# Editing a minibinder against a putative PDDEXK endonuclease

The target is a putative PDDEXK endonuclease from Endozoicomonas.

Target sequence: MSINSRQKGAAAEREFCKELLSLADIKLVRNLEQTRSGGFDLIPENQAQAQSWPWAIEVKRYASVTDSKIHGWLKQAVEQAELADKTPVLAYRADRQEWKVMLPVGQWNITPVPRGVEAYQWVTVDMGLASVVLAGSLNLQTTESMHRR

Starting binder sequence: MSRRPKRPLTPAAMRMLGAIIELAAERGSDFSVQDPDGGRYTQREIYELYRAWRARERARRRR

Predicted structure:
Amino acid sequence: MSINSRQKGAAAEREFCKELLSLADIKLVRNLEQTRSGGFDLIPENQAQAQSWPWAIEVKRYASVTDSKIHGWLKQAVEQAELADKTPVLAYRADRQEWKVMLPVGQWNITPVPRGVEAYQWVTVDMGLASVVLAGSLNLQTTESMHRR
Amino acid sequence: MSRRPKRPLTPAAMRMLGAIIELAAERGSDFSVQDPDGGRYTQREIYELYRAWRARERARRRR
């Protein structure tokens, strides 16, 4: 069961990263040195961006999506974000639908990250809005590193 | 996907949502807000909270 999920996970991540690069000019790559307990962390290839990247993004691509699946994926995203001391993000897509991205309400630019899935309310947005939020929150690195917004 | 709402949105949450609400309006995009158990806020509830939050922010800035 997990072998096919791992291959689908890698393809889903590449698809998500390709779209984000197109929308926000942020190149995310898989962190090949991450632990075995989760998937691969997605981090910016750019070192300055990577150093300040606050997001732990879980990416799911399945034939269909249900509320029960989403709930489980949110728990996973929160658990992985807690391990990485980052803010959880869930991106998911059903086969014939567009990507949806779930962002925590009230927690986007705050460290340390709150504990537990029940600490969050979630906003669900499309990739266009998500790309602005994910890129805009990099203002933590500040000023001249991006030279424009 | 509908469950009853579990928690009200706080002023801090509205500050962070404000950018999403403004961007969604500009782009004609949709968004939704929910608790982790699937409790949802209606569009009317979100916009009423946003309007109230903006009024408070305008009053605060005048001081």

Every structure and outcome here is a computer prediction, and none has been checked by experiment.

## The binder's loops

Q: What do R7Q and P8A do in the binder's N-terminal loop?

A: The mutant underperforms the starting design in silico. Binder Arg7 hydrogen-bonds to the backbone of target Glu118 and, through its own backbone, to target Gln121. Gln7 instead rests against target Trp108 and Ile110, while Ala8 pairs backbones with target Asn109. The binder shifts, losing hydrogen bonds from its Ser29 and Asp35, which may outweigh the new contacts.

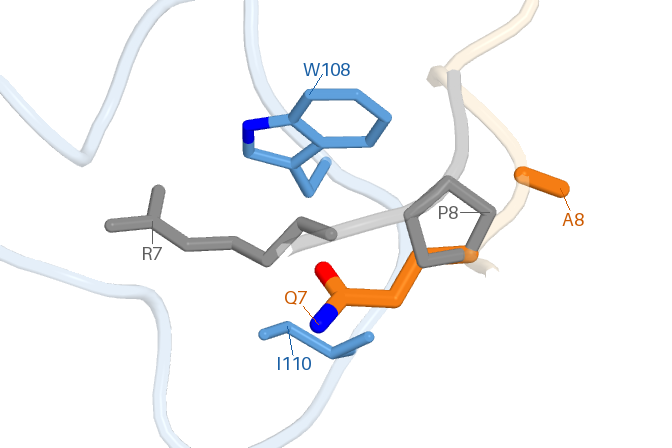
R7Q and P8A, with the old binder overlaid on the new pose, old side chains in gray, new ones in orange, and target Trp108 and Ile110 in blue. Dashes in these pictures mark polar contacts in a single prediction; some don't hold up in repeat predictions, and the text doesn't count them.

Q: How does P36R fare, in the loop after the binder's strand 1?

A: It brings a predicted loss, so the starting design stays. Pro36 nestles against target Val117 and Trp122, whereas Arg36 only grazes target Trp108 and Glu118. Hydrogen bonds from binder Arg7 and Asp35 also disappear. A compact, rigid ring probably suits this spot better than a long, charged chain.

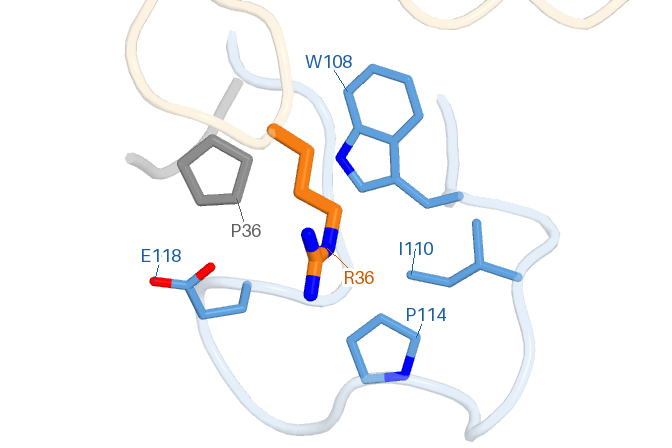
P36R near target Trp108, Ile110, Pro114 and Glu118, with the old binder overlaid on the new pose.

## Helix 1 through strand 1

Q: What happens with M16A in helix 1 and V33I in strand 1?

A: The prediction is about level with the starting design, and neither edit is kept. Binder Met16 lies against target Gly106 and Trp108; in a shifted pose, the smaller Ala16 meets target Val105. Ile33 preserves valine's contact with target Val123. The effects of the two edits cannot be separated.

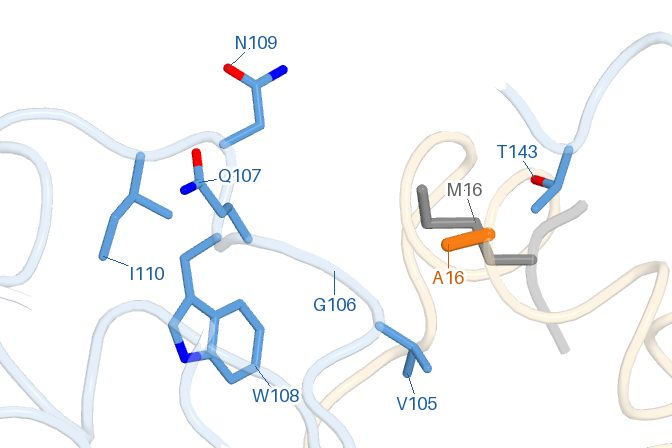
M16A with nearby target residues, including Val105, Gly106 and Trp108.

Q: What about M16F in the helix with S32T in the strand?

A: This mutant outperforms the starting design in silico and becomes the best design so far. Phe16 retains methionine's contact with target Trp108 and reaches target Leu103, Val105, Val123 and Leu140. Binder Ile20 also meets target Leu129. Thr32, like serine, pairs backbones with target Thr124. An aromatic ring plausibly fills the hydrophobic patch better, and threonine generally favors strands, so either edit could contribute.

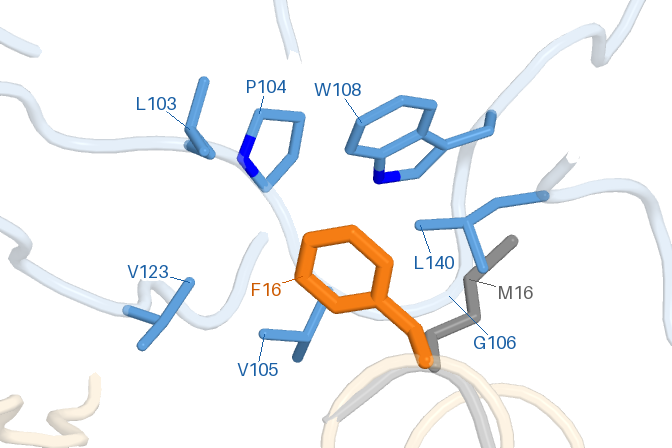
M16F among target Leu103, Val105, Trp108, Val123 and Leu140.

Q: Does D30E, in the loop between helix and strand, make a difference?

A: It gives a predicted gain and joins M16F and S32T in the best design so far. Asp30 only skims target Thr124 and Val125, and the longer Glu30 adds just a faint contact with target Asp126. A close approach between like charges, binder Asp37 and target Glu118, goes away. That may help, but the local contacts do not explain the gain.

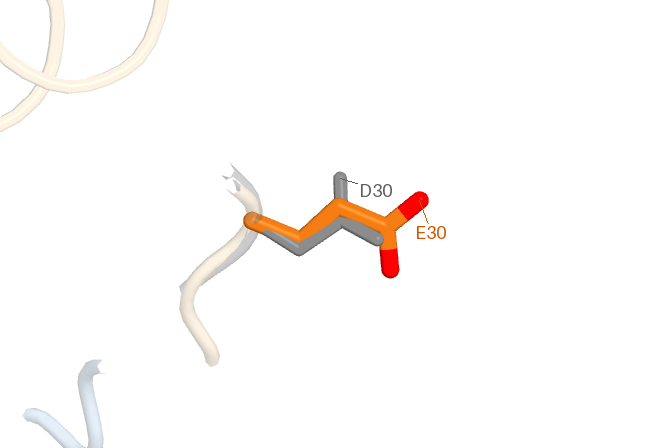
D30E, with no target residue near enough to be drawn.

Q: What does Q34T do in strand 1?

A: It ties with the best design so far in silico and is not kept. Thr34 preserves the backbone hydrogen bond to target Trp122 but gives up glutamine's contact with target Met102, while binder Pro36 picks up target Tyr120. Backbone pairing may matter more here than the side chain.

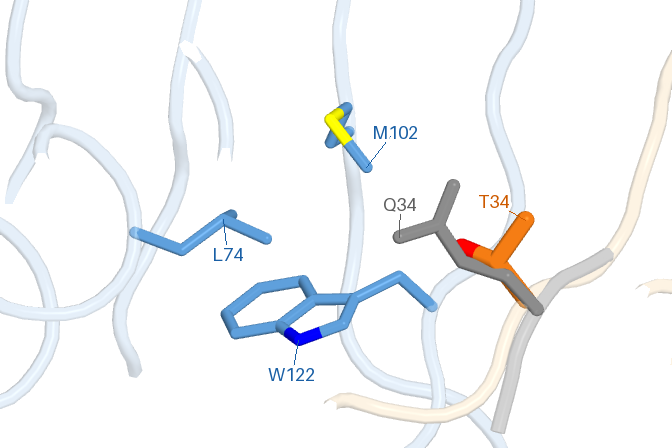
Q34T beside target Leu74, Met102 and Trp122.

## The loop after strand 1

Q: How does P36R behave now that the binder carries M16F, S32T and D30E?

A: It underperforms the best design so far in silico. In this background Pro36 sits against target Glu118, while Arg36 only brushes the target stretch from Glu118 to Gln121. Despite the opposite charges, no salt bridge appears, and proline stays.

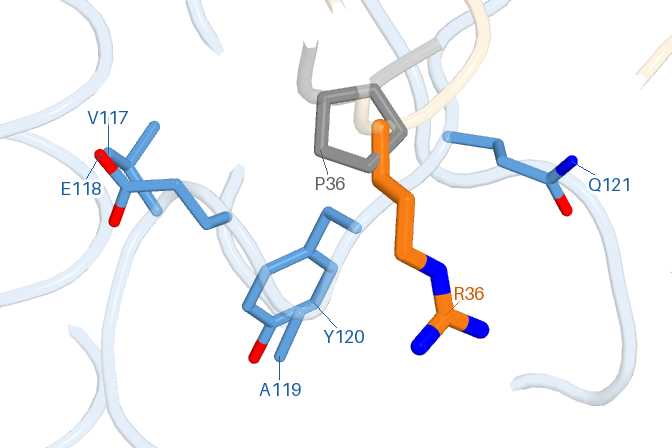
P36R alongside the target stretch from Val117 to Gln121.

Q: What if Q34T and P36R are combined?

A: The result is a predicted loss. Thr34 again keeps its backbone bond to target Trp122 and leaves target Met102. Arg36 does rest against target Glu118 this time, as proline does. Since Q34T alone is neutral and P36R alone is a loss, the arginine edit is the likelier cause, perhaps because it removes proline's backbone restraint.

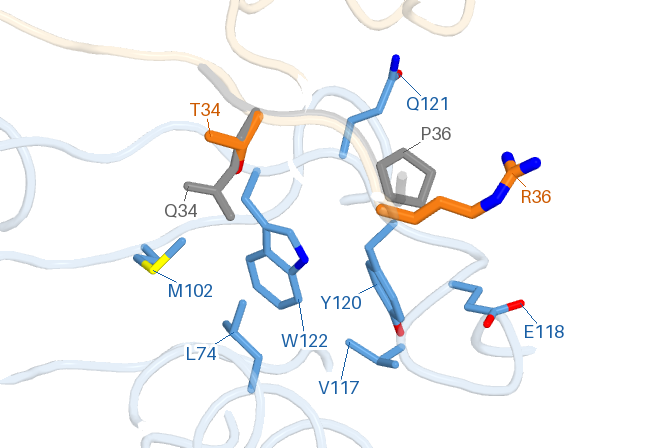
P36R and Q34T with target residues including Met102, Glu118 and Trp122.

Q: How does P36R fare alongside L23A in helix 1?

A: The mutant underperforms by a wide margin in silico. Binder Leu23 leans on target Leu129 and Val132, which Ala23 hardly reaches. Arg36 meets target Trp108 as well as Glu118, but the binder moves: its Phe16 leaves target Trp108 and its Gln34 leaves target Met102. Disturbing the helix and loop together may unsettle the whole interface.

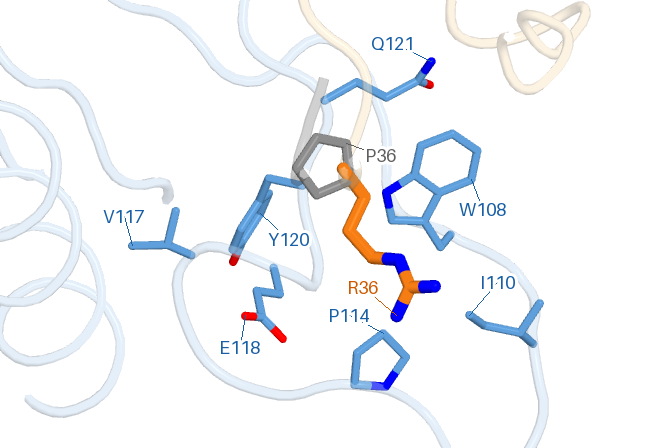
P36R near target Trp108, Val117, Glu118 and Gln121.

Q: And P36R with T10D in the N-terminal loop?

A: This pair yields a predicted loss. Thr10 has no stable target contact, whereas the Asp10 backbone hydrogen-bonds to target Gln121. Arg36 trades proline's contact with target Glu118 for one with Gln121, and bonds to the backbone of target Ala119. Meanwhile, binder Arg7, Arg27 and Gln34 lose contacts, so the new bonds seem to come at the expense of existing interactions.

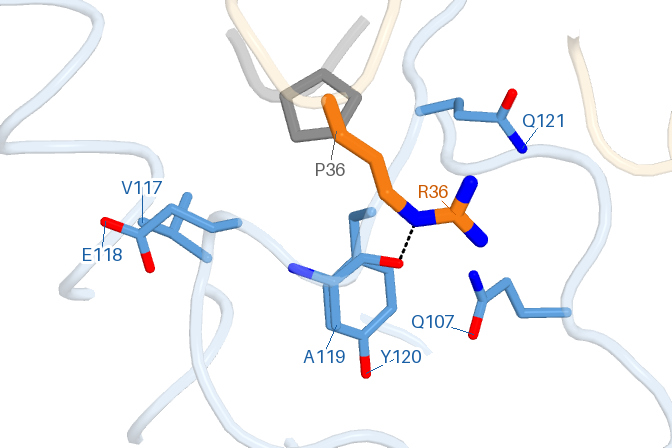
P36R with target Glu118, Ala119, Tyr120 and Gln121.

Q: What comes of P36A together with T32E in the strand?

A: In silico, it underperforms the best design so far. Glu32 maintains the backbone pairing with target Thr124. Ala36 moves from target Glu118 to Val117, and its backbone bonds to target His71. Binder Phe16 loses target Trp108, and binder Asp37 again approaches the like-charged target Glu118. A looser loop or a less favorable strand residue could be responsible.

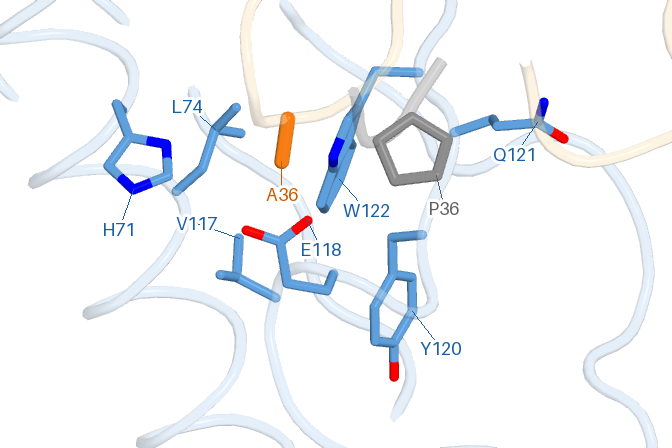
P36A near target His71, Val117, Glu118 and Trp122.

## Helix 1 and its flanking loops

Q: What does L23A do by itself?

A: Alone, it produces a predicted loss, smaller than with P36R. Alanine is too short to reproduce leucine's fit against target Leu129 and Val132. Binder Ala24 and Ser29 close in on Leu129, and binder Ile20 switches to target Val133, but this apparently does not replace the larger hydrophobic side chain.

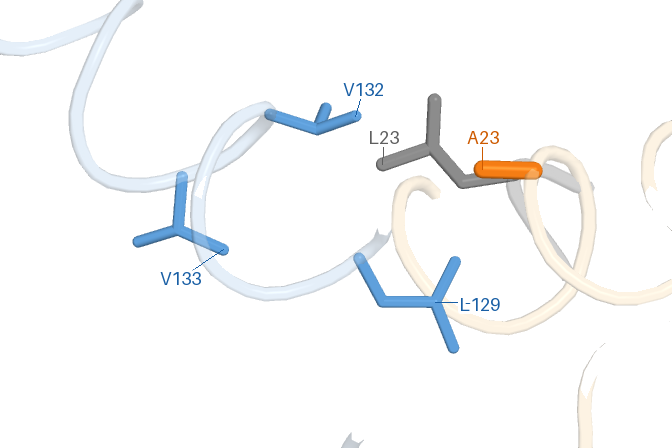
L23A facing target Leu129, Val132 and Val133.

Q: And T10D by itself?

A: The mutant underperforms in silico. Neither Thr10 nor Asp10 holds a lasting contact with the target, so direct interactions do not explain it. Binder Asp37 comes close to target Glu118 again, which suggests a possible indirect cost.

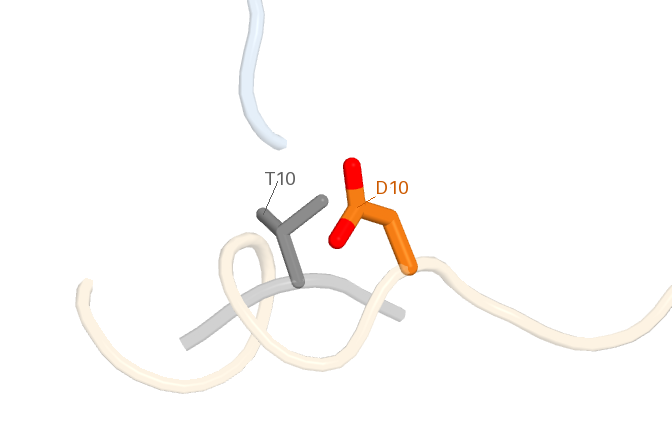
T10D, with no target residue within drawing distance.

Q: How does S29V fare in the loop after the helix?

A: The predicted loss is large. Ser29 only lightly touches target Asp126 and Leu129, while Val29 presses against both, and binder Arg27 loses target Gly128. Serine hydrogen-bonds to target Asp126 in several other models. Valine's side chain cannot, and crowding a carboxylate with nonpolar atoms is probably costly.

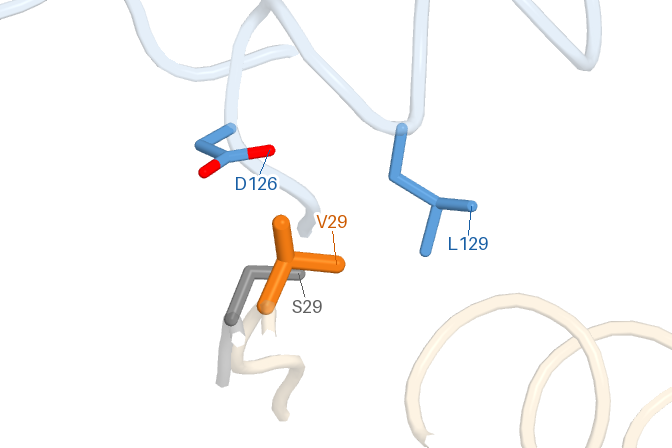
S29V next to target Asp126 and Leu129.

Q: What is the effect of E22A in helix 1?

A: The prediction is essentially unchanged, and Glu22 stays. Neither side chain engages the target consistently, which may be why removing the charge matters so little.

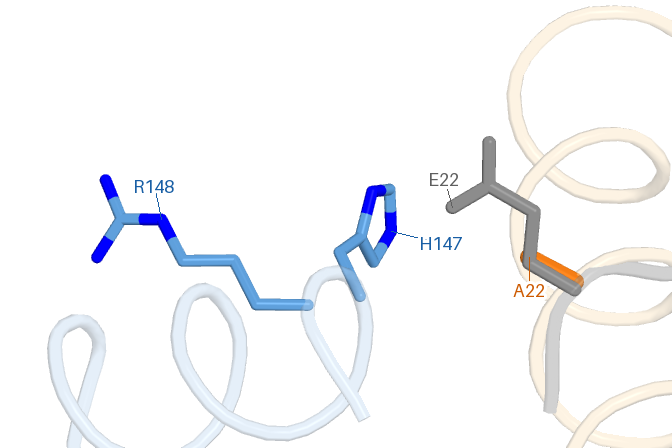
E22A with target His147 and Arg148.

Q: What about E22N with R27L, in the same helix?

A: The mutant comes out about even in silico and is set aside. Asn22, like glutamate, finds no regular partner on the target. Arg27 contacts target Gly128, and Leu27 contacts the neighboring Leu129 instead, in what looks like a fair exchange.

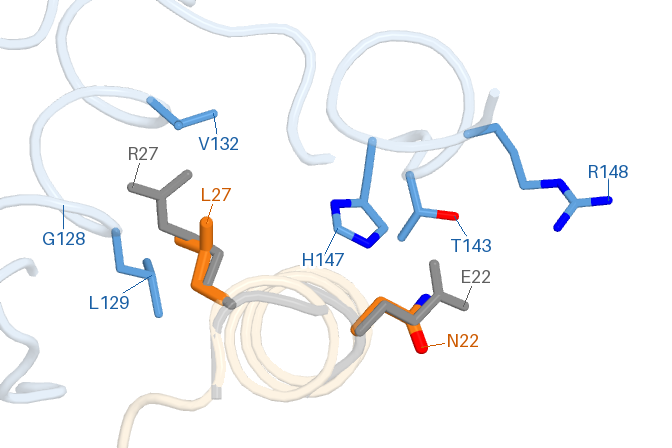
R27L and E22N with target residues including Gly128, Leu129, His147 and Arg148.

## Strand 1 beside the proline

Q: What does D35Q do in strand 1?

A: It underperforms heavily in silico. Asp35 makes only glancing contact with target Gln121, whereas Gln35 settles against it. Binder Phe16 and Ser29 gain interactions too, so the contacts do not account for the loss. Aspartate's charge or short side chain may help shape the adjoining loop.

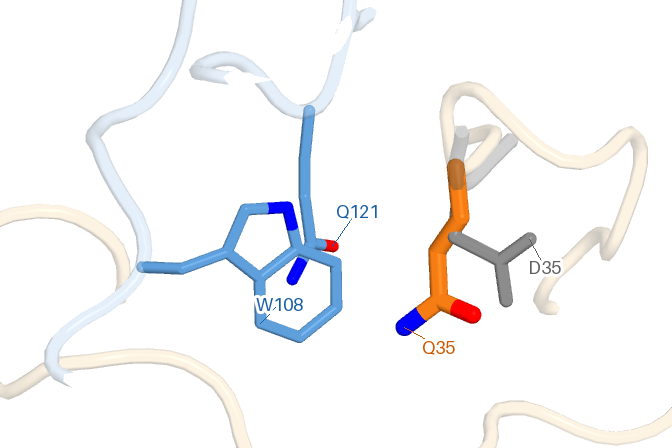
D35Q near target Trp108 and Gln121.

## The whole interface

The best design overall carries M16F, S32T and D30E. It far outperforms the starting design in silico, and its interface is predicted with confidence.

Final binder sequence: MSRRPKRPLTPAAMRFLGAIIELAAERGSEFTVQDPDGGRYTQREIYELYRAWRARERARRRR

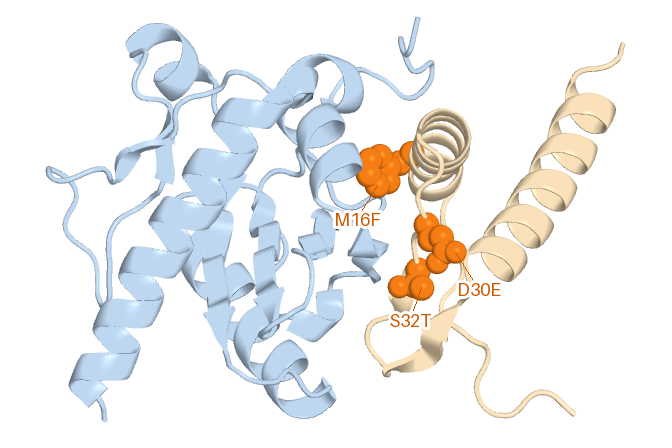
The final complex, with the target in pale blue, the binder in pale orange, and the side chains from M16F, D30E and S32T as orange spheres.

The predictions favor a hydrophobic helix face. Binder Ala13, Phe16 and Leu17 cover the target patch of Val105, Trp108 and Val123, while binder Ile20 and Leu23 cover the target helix at Leu129 and Val132. Position 23 prefers leucine's bulk to alanine. Phenylalanine at 16 is favored together with threonine at 32, though their shares are unknown.

Beside the helix, binder Thr32 and Gln34 pair backbones with target Thr124 and Trp122, so strand-compatible residues seem appropriate. Binder Phe31 and Val33 add nonpolar contact with target Val123. Polar links come from binder Arg7, whose backbone bonds to target Gln121, and binder Arg40, which forms a salt bridge with target Asp67.

Around this core, the predictions favor a binder with small, polar Ser29, the longer acid Glu30, short, acidic Asp35 and rigid Pro36. Positions 22, 27 and 34 tolerate the edits tried. The models argue against aspartate at 10, arginine at 36, and especially valine at 29 or glutamine at 35, where closer contact with the target comes with a large predicted loss.